# Mutating a minibinder against a Bacillaceae DUF1878 family protein

Target sequence: MILNLQRTETAVLLLHMSMMRKNARNVFKANYGRNDYKEVLNSFDEVKIELENVVENSSEDEPEEAHIFHFNINEIDMIISFLNAYIPKLQDTLKRSGEIVDEDWKQIQCLKVIQDKANRMKGVQGVV

Starting binder sequence: MRKFKTAADRRHYEKVRKVIKLVARILVAAFQGKPTSEPVSAFQERLIQIYFLLDDAFSAANQ

Predicted starting complex, target first:
């Protein structure tokens, strides 16, 4: 499956997956069960490595440069599952802190765009 | 405050901080429309602040 992310979107996804890596184990245990979560966590780490490689090799002068990622259905499903849980939690956490700045909202918007792209790609594959 | 309860917490923070440094100029250029030569330290500090806010929120939920 192909996920086409702009450089900005790639950087935002990498950042927030990295911030949450410590917590991802427990979230995936809850969502996938004790027998399956380790494979999902491995997919999480593999996606992070690919995003990091792209960002490390990218020019910061082209924020809209498109990068093509070849992810399998399990990786796409993991990205959707992560973002479904993470986006509301991030927004709620920032609201409760009493401070949300414009760049915070722009990151949330990027995550929502990535979520939409991943959902659309899964819908194209619409095979059960 | 940047005190860590465990060495593993410090290592995780250092990995995240490396990613913050990697992405900061890309995101400032995109979000603020500033040249990539501009200082990004305020944005980096905001990302670090977000990291600790999330860490606190998830630590409470995982008890």
């Amino acid at each position: 499956m192909i996920l086409n992310l702009q450089r900005t979107e790639t950087a935002v996804l990498l950042l927030h997956m990295s911030m949450m890596r410590k917590n991802a184990r427990n979230v995936f245990k809850a969502n996938y069960g004790r027998n399956d979560y380790k494979e999902v966590l491995n997919s999480f780490d593999e996606v992070k490595i690919e995003l990091e490689n792209v960002v490390e090799n990218s020019s910061e002068d082209e924020p809209e440069e498109a990068h093509i990622f070849h992810f399998n259905i399990n990786e796409i499903d993991m990205i959707i599952s992560f973002l479904n849980a993470y986006i509301p939690k991030l927004q709620d956490t920032l609201k409760r802190s009493g401070e949300i700045v414009d760049e915070d909202w722009k990151q949330i918007q990027c995550l929502k765009v990535i979520q939409d792209k991943a959902n659309r790609m899964k819908g194209v594959q619409g095979v059960v | 405050m940047r005190k860590f309860k465990t060495a593993a917490d410090r290592r995780h923070y250092e990995k995240v901080r490396k990613v913050i440094k990697l992405v900061a100029r890309i995101l400032v250029a995109a979000f603020q429309g500033k040249p990539t030569s501009e200082p990004v330290s305020a944005f980096q500090e905001r990302l670090i602040q977000i990291y600790f806010l999330l860490d606190d929120a998830f630590s409470a939920a995982n008890q």

The site on this DUF1878 family protein is mostly helical. Binder helix 1 lies along the target's nonpolar A11, V12, L14 and L15, while helix 2 covers target M19, M20, Y86, L90 and L94. Binder D9 and D55 form salt bridges with target K22, as does binder R46 with target E99 and D104.

All structures and effects described here come from computation, not from experiment. Each candidate is made from the running best, initially the 63-residue starting binder, and compared with it.

## D to E at position 55, A to E at position 57

What do two glutamates on helix 2 do? They are predicted to be neutral. Binder E55 keeps the salt bridge to target K22 and adds a hydrogen bond to N23. Where alanine hardly reached, E57 pairs with target K89 and R96 and rests on T93. The cost of shedding water may offset these polar gains. The running best is unchanged.

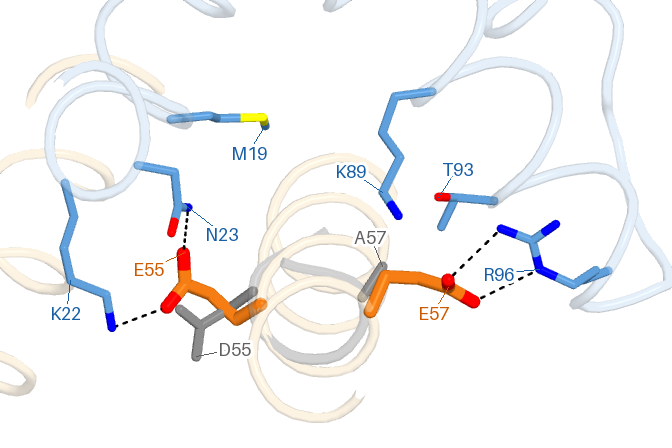
D to E at position 55 and A to E at position 57, with old side chains gray, new ones orange, and target residues including K22, N23, K89 and R96 blue. Here and below, any dashes link polar atoms that lie close in one sampled model; only those that persist from model to model count as bonds in the text.

## I to Q at position 26, A to S at position 30

How does a more polar helix 1 fare? Affinity is expected to stay about level, so neither mutation is kept. Both positions retain their target neighbors, R7 and T8 respectively, and now hydrogen-bond to them; glutamine also reaches target A11 and E60. This patch seems to accept polar and nonpolar partners alike.

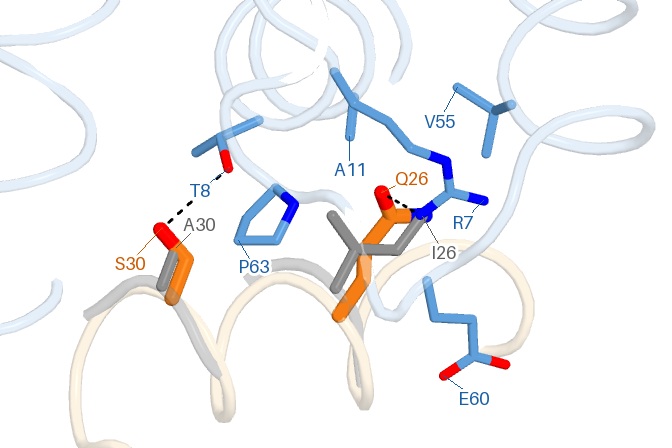
I to Q at position 26 and A to S at position 30, with target R7, T8, A11 and E60.

## R to E at position 46, A to V at position 57

What follows from reversing a charge and adding a valine? The pair is predicted to be strongly deleterious and is dropped. Binder R46 had bridged target E99 and D104 and hydrogen-bonded to the E99 backbone. The candidate cannot be placed reliably, so its contacts are unknown. Repulsion between glutamate and those acids is a plausible cause, though the mutation is not tested alone.

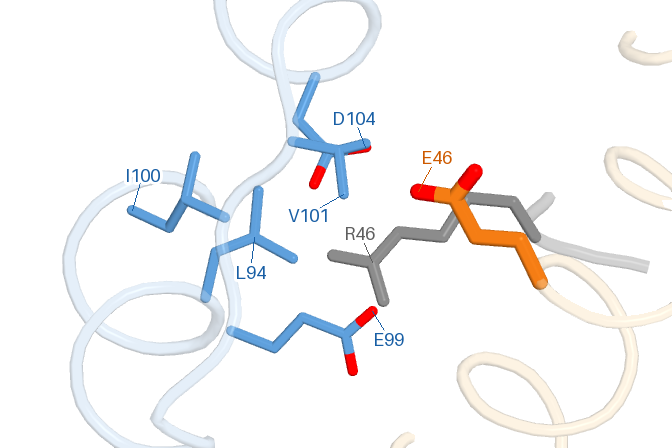
R to E at position 46, laid onto the earlier design's pose, with target E99 and D104.

## L to V at position 22, Y to V at position 51

Does shrinking two side chains matter? Little change in affinity is expected, and the running best stands. Binder V22 only grazes target V55 and E56, which leucine lay against, while V51 still meets target M19. New contacts from binder R25 to target E60 and binder L47 to target M19 may compensate.

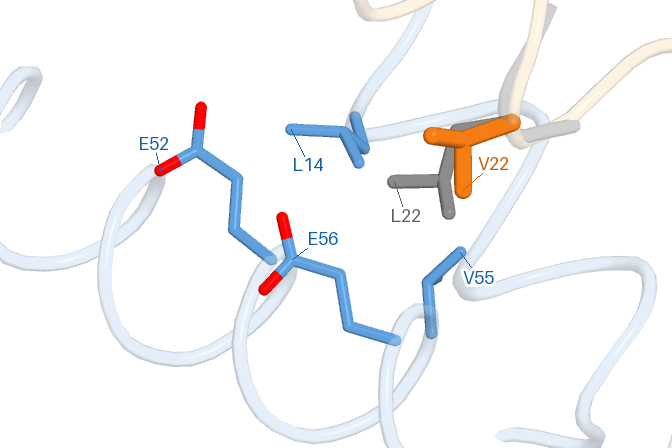
L to V at position 22, with target V55 and E56.

## R to N at position 25, F to I at position 31

How do asparagine and isoleucine compare with the originals? Together they are expected to reduce affinity and are set aside. Position 25 only brushes target E60 either way. Isoleucine keeps target E103 and K106, including the backbone hydrogen bond, but loses the ring's contacts with T8, Q107 and C110. It probably fills that space less completely.

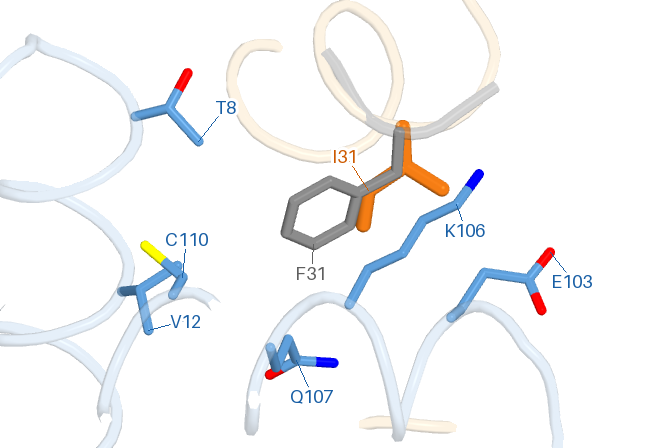
F to I at position 31, with target T8, E103, K106, Q107 and C110.

## V to E at position 16, L to M at position 22

What comes of an acid and a methionine in helix 1? The result is computed to be unfavorable and is not kept. Methionine preserves leucine's contacts. Binder E16 leaves target M19 to bond with S18 and K48, and binder V19 loses target L15. The new polar bonds may not repay the disturbed nonpolar packing.

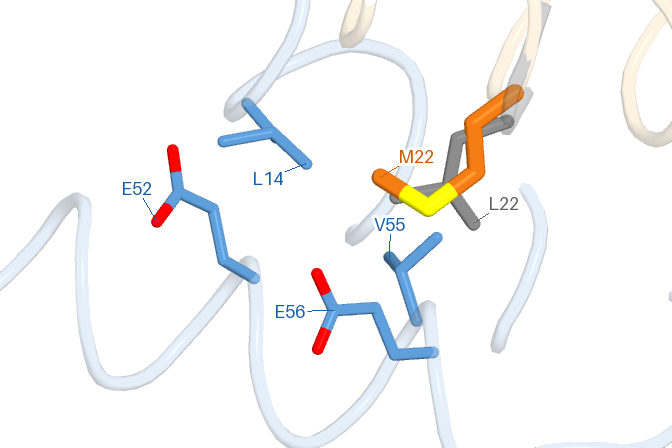
L to M at position 22, with target V55 and E56.

## A to V at position 29, Y to K at position 51

Do valine and lysine shift the balance here? They are predicted to be neutral, leaving the running best in place. Binder V29 just reaches target E60 and P63. Lysine still lies against target M19, presumably through its hydrocarbon stem, and hydrogen-bonds to that residue's backbone. Binder D55 loses its salt bridge to target K22, while binder R25 gains one to target E60.

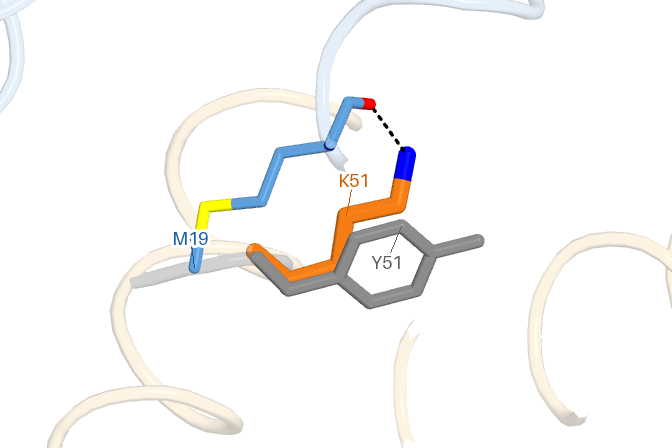
Y to K at position 51, with target M19.

## M to G at position 1, A to R at position 29

What is the effect of a terminal glycine and a new arginine? The pair is expected to enhance affinity, and this candidate becomes the running best. Position 1 has no lasting target contact before or after. Arginine reaches target P63, in a loop that alanine did not engage. Its length, and a charge suited to nearby target E60 and D61, may explain the gain, although the mutations are not separated.

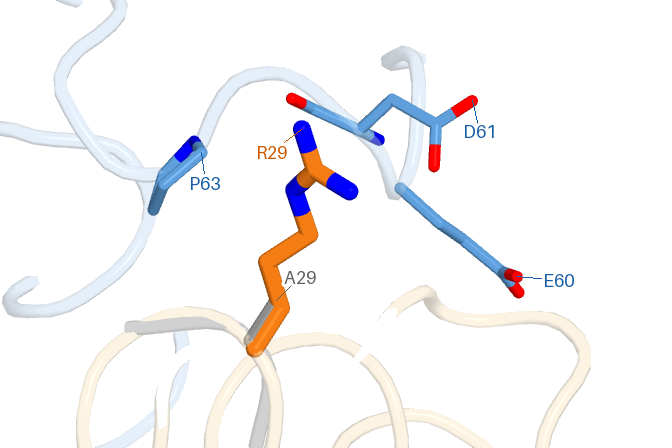
A to R at position 29, with target E60, D61 and P63.

## I to T at position 26, F to E at position 58

What happens when two nonpolar residues turn polar? Predicted affinity hardly moves, and neither is carried forward. Threonine trades packing against target R7 and E60 for a hydrogen bond to R7. Glutamate keeps target N23 but gives up the ring's contacts with M20 and K89. Binder L54 picks up target M20, perhaps covering the loss.

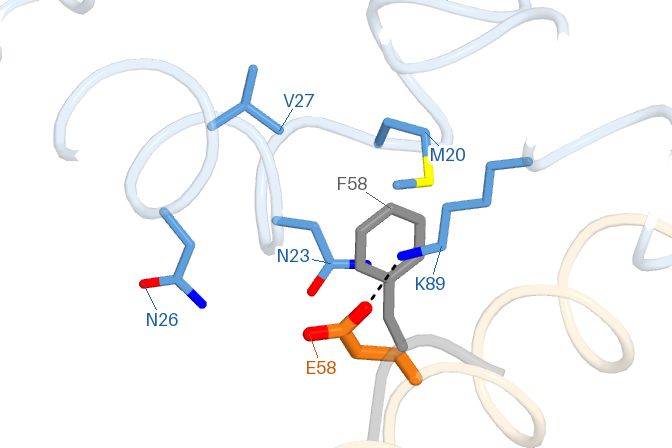
F to E at position 58, with target M20, N23 and K89.

## V to Q at position 16, L to I at position 47

How does the binder respond to an amide and a leucine isomer? They are expected to hurt, so the running best stays. Isoleucine retains target L15 and adds M19. Glutamine moves from target M19 to S18, and binder V19 loses target L15 and S18. The resemblance to the earlier glutamate suggests that position 16 prefers a compact nonpolar residue, though both cases include a second mutation.

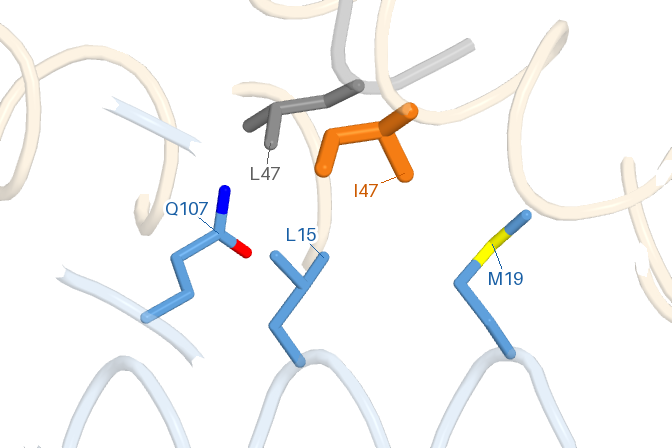
L to I at position 47, with target L15 and M19.

## R to P at position 25, A to I at position 57

What do proline and isoleucine bring? Their combined effect is computed to be negligible, and they are not retained. Proline gives up arginine's contact with target E60, while isoleucine settles against target T93, which alanine only skimmed. These changes may cancel, or both may matter little.

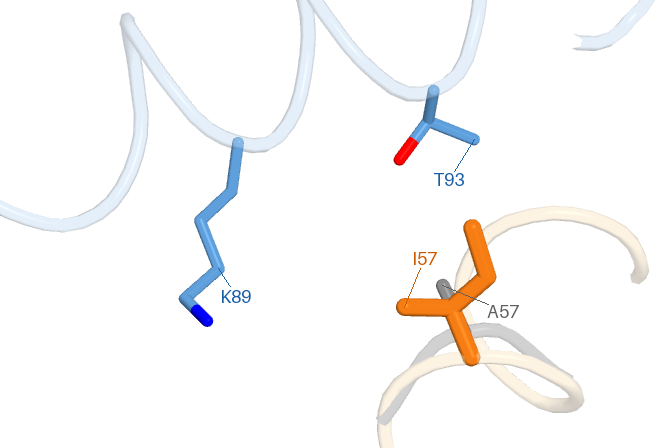
A to I at position 57, with target K89 and T93.

## V to Y at position 23, I to K at position 50

What if one helix gains a ring and the other a charge? A large reduction in affinity is predicted, and the candidate is discarded. Valine sat against target A11 and L15; tyrosine lies against L14 and V55 instead, and binder V19 and L22 lose those partners. Lysine leaves target M19 and bonds with E99 and D104, while binder E38 ends up near the like-charged target E103. Crowding, a charge in the nonpolar face, or both may be responsible.

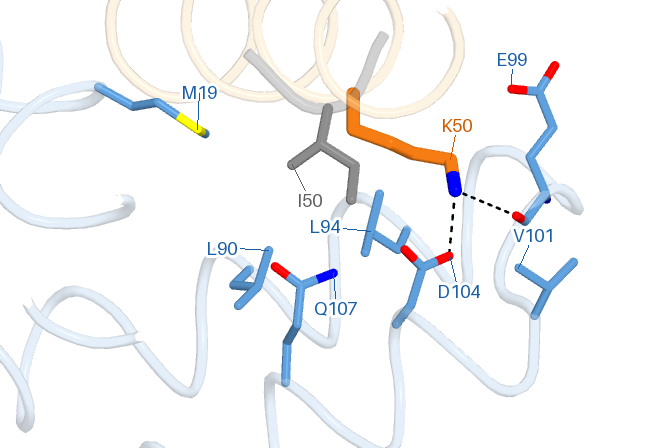
I to K at position 50, with target M19, L94, E99 and D104.

## L to E at position 53, L to Q at position 54

How do polar replacements for adjacent leucines perform? They are predicted to be deleterious and are left behind. Binder E53 largely withdraws from target S97. Glutamine hydrogen-bonds to target Y86 and touches M20 but loses L90. Leucine probably suits this largely nonpolar patch better, though either mutation could contribute.

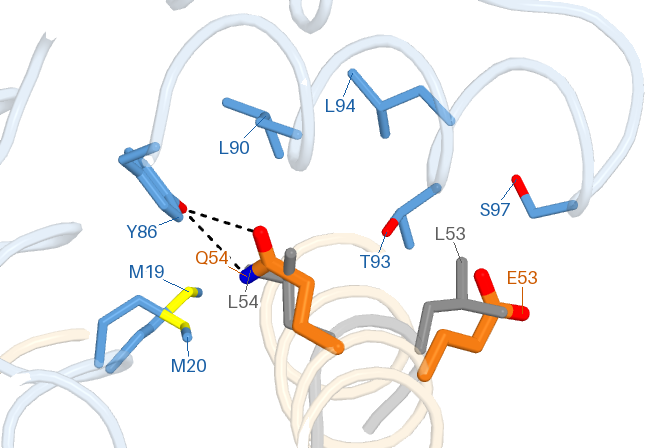
L to E at position 53 and L to Q at position 54, with target Y86, L90, T93 and S97.

## L to Y at position 53, A to Q at position 61

Does extra bulk on helix 2 make a difference? It is expected neither to help nor to hurt, and the running best holds. Tyrosine rests on target S97 as leucine did, and glutamine, like alanine, scarcely meets target K89. The added atoms apparently find little more to cover.

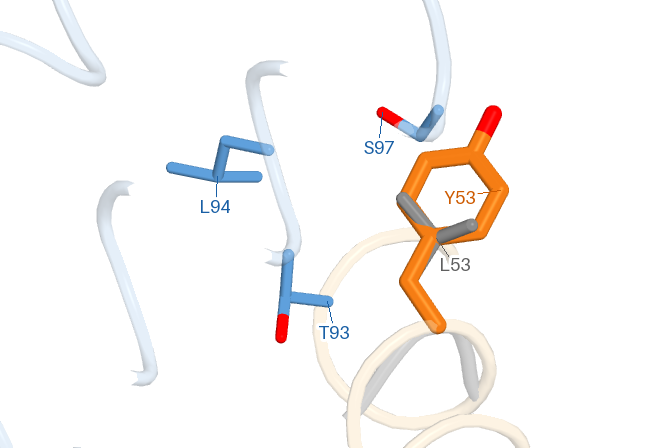
L to Y at position 53, with target T93, L94 and S97.

## R to P at position 25, P to R at position 39

What results when arginine and proline trade places? The exchange is predicted to be beneficial, and both mutations join the running best. Proline touches target E60 as arginine did, position 39 has no persistent target contact in either form, and binder L27 gains target T8. These contacts do not readily explain the gain. Since P25 appeared in a neutral candidate earlier, removing proline from helix 2 or the combination itself may matter.

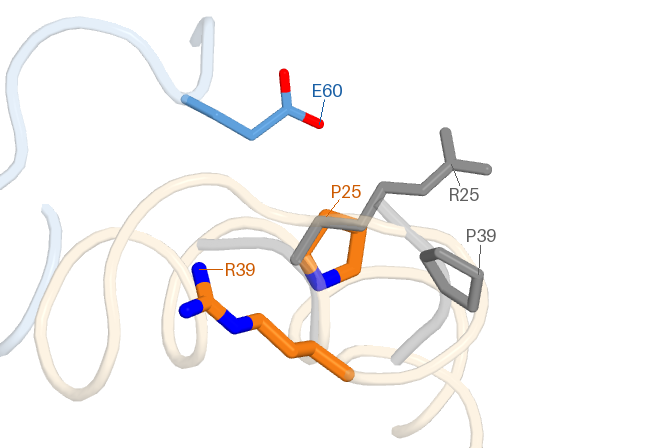
R to P at position 25 and P to R at position 39, with target E60.

## K to D at position 15, F to E at position 58

How do two added acids affect the design? Computed affinity is about the same, so neither is adopted. Position 15 makes no stable contact either way. Glutamate loses target M20, keeps N23 and replaces packing against K89 with a salt bridge, which appears to be an even trade.

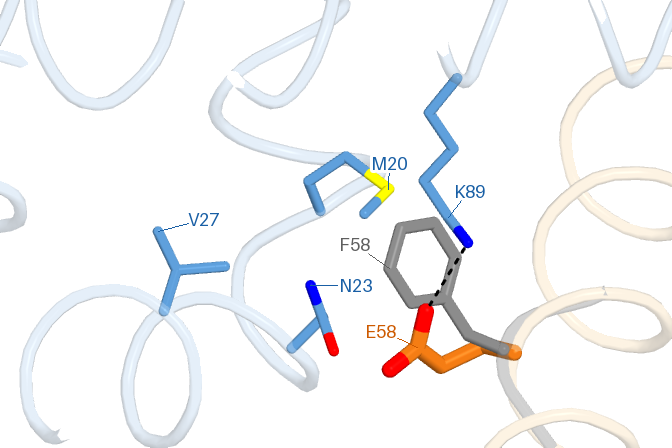
F to E at position 58, with target M20, N23, V27 and K89.

## Y to F at position 51, D to M at position 55

What does removing a hydroxyl and a charge do? The candidate is predicted to be neutral and is not kept. Phenylalanine holds the contact with target M19. Methionine loses the salt bridge to target K22 and makes only glancing contacts. That bridge seems dispensable, perhaps because binder D9 also pairs with the same lysine.

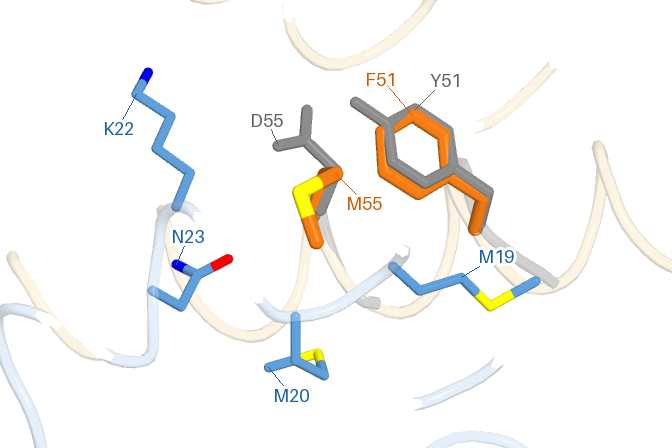
Y to F at position 51 and D to M at position 55, with target M19, K22 and N23.

## F to P at position 4, Q to V at position 32

How do a loop proline and a helical valine fare? No appreciable effect on affinity is expected, and the running best remains. Position 4 has no settled target partner before or after. Valine still touches target E103 without glutamine's hydrogen bond, suggesting that the bond contributes little.

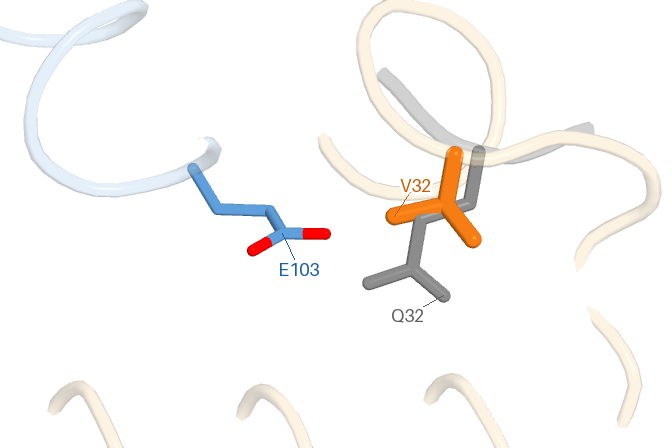
Q to V at position 32, with target E103.

## I to T at position 26, Q to V at position 32

What do threonine and valine do in combination? They are predicted to be neutral and are not carried forward. Threonine adds a hydrogen bond to target R7, while valine gives one up at target E103. Binder R29 gains target E60 and D61, but binder L27 loses target T8 and A11, so gains and losses may balance.

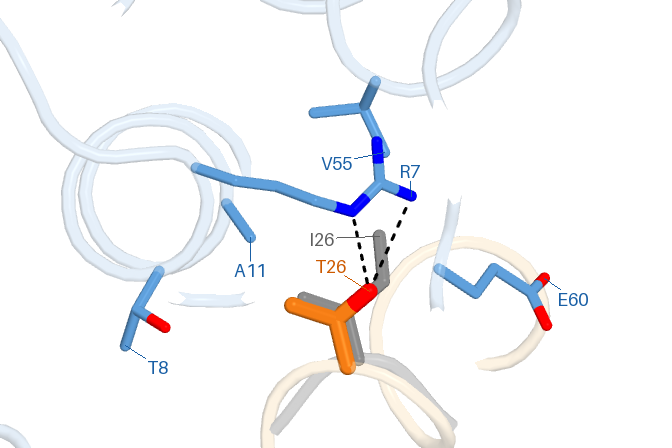
I to T at position 26, with target R7, T8 and E60.

## The overall best design

The best design carries M to G at position 1, R to P at position 25, A to R at position 29 and P to R at position 39. Together they are expected to enhance affinity over the start, and the interface is modelled with confidence.

Final binder sequence: GRKFKTAADRRHYEKVRKVIKLVAPILVRAFQGKPTSERVSAFQERLIQIYFLLDDAFSAANQ

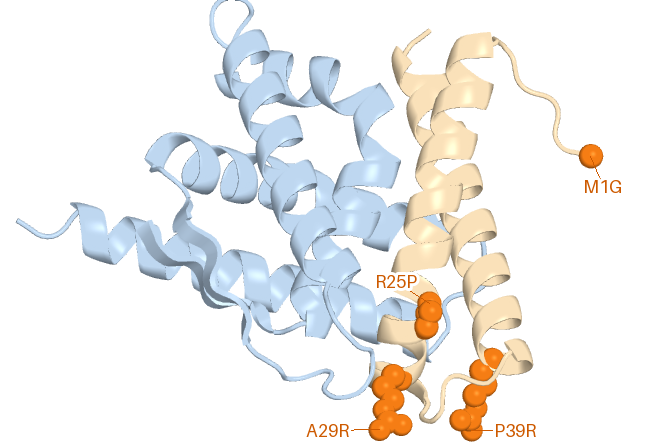
The final complex, with the target pale blue, the binder pale orange and side chains that differ from the start as orange spheres.

## What this target wants from a binder

The predictions favor an intact nonpolar face: compact valines at binder positions 16 and 23 against target M19, A11 and L15, an aromatic ring at 31 among target T8, Q107 and C110, and aliphatic residues at 50 and 54 against target M19, Y86, L90 and L94. They also favor arginine at 46 beside target E99 and D104, and at 29 beside the acidic loop leading to target P63. Proline at 25 with arginine at 39 is favored for less clear reasons. Because mutations come in pairs, each single-position preference is an inference.

Binder positions 26, 30, 32, 51, 55, 57 and 58 appear tolerant, and extra polar bonds there bring no clear predicted gain. The predictions argue against an acid at 46, a bulky ring at 23, a smaller side chain at 31, and polar or charged residues at 16, 50 or 54, even when these form new hydrogen bonds or salt bridges.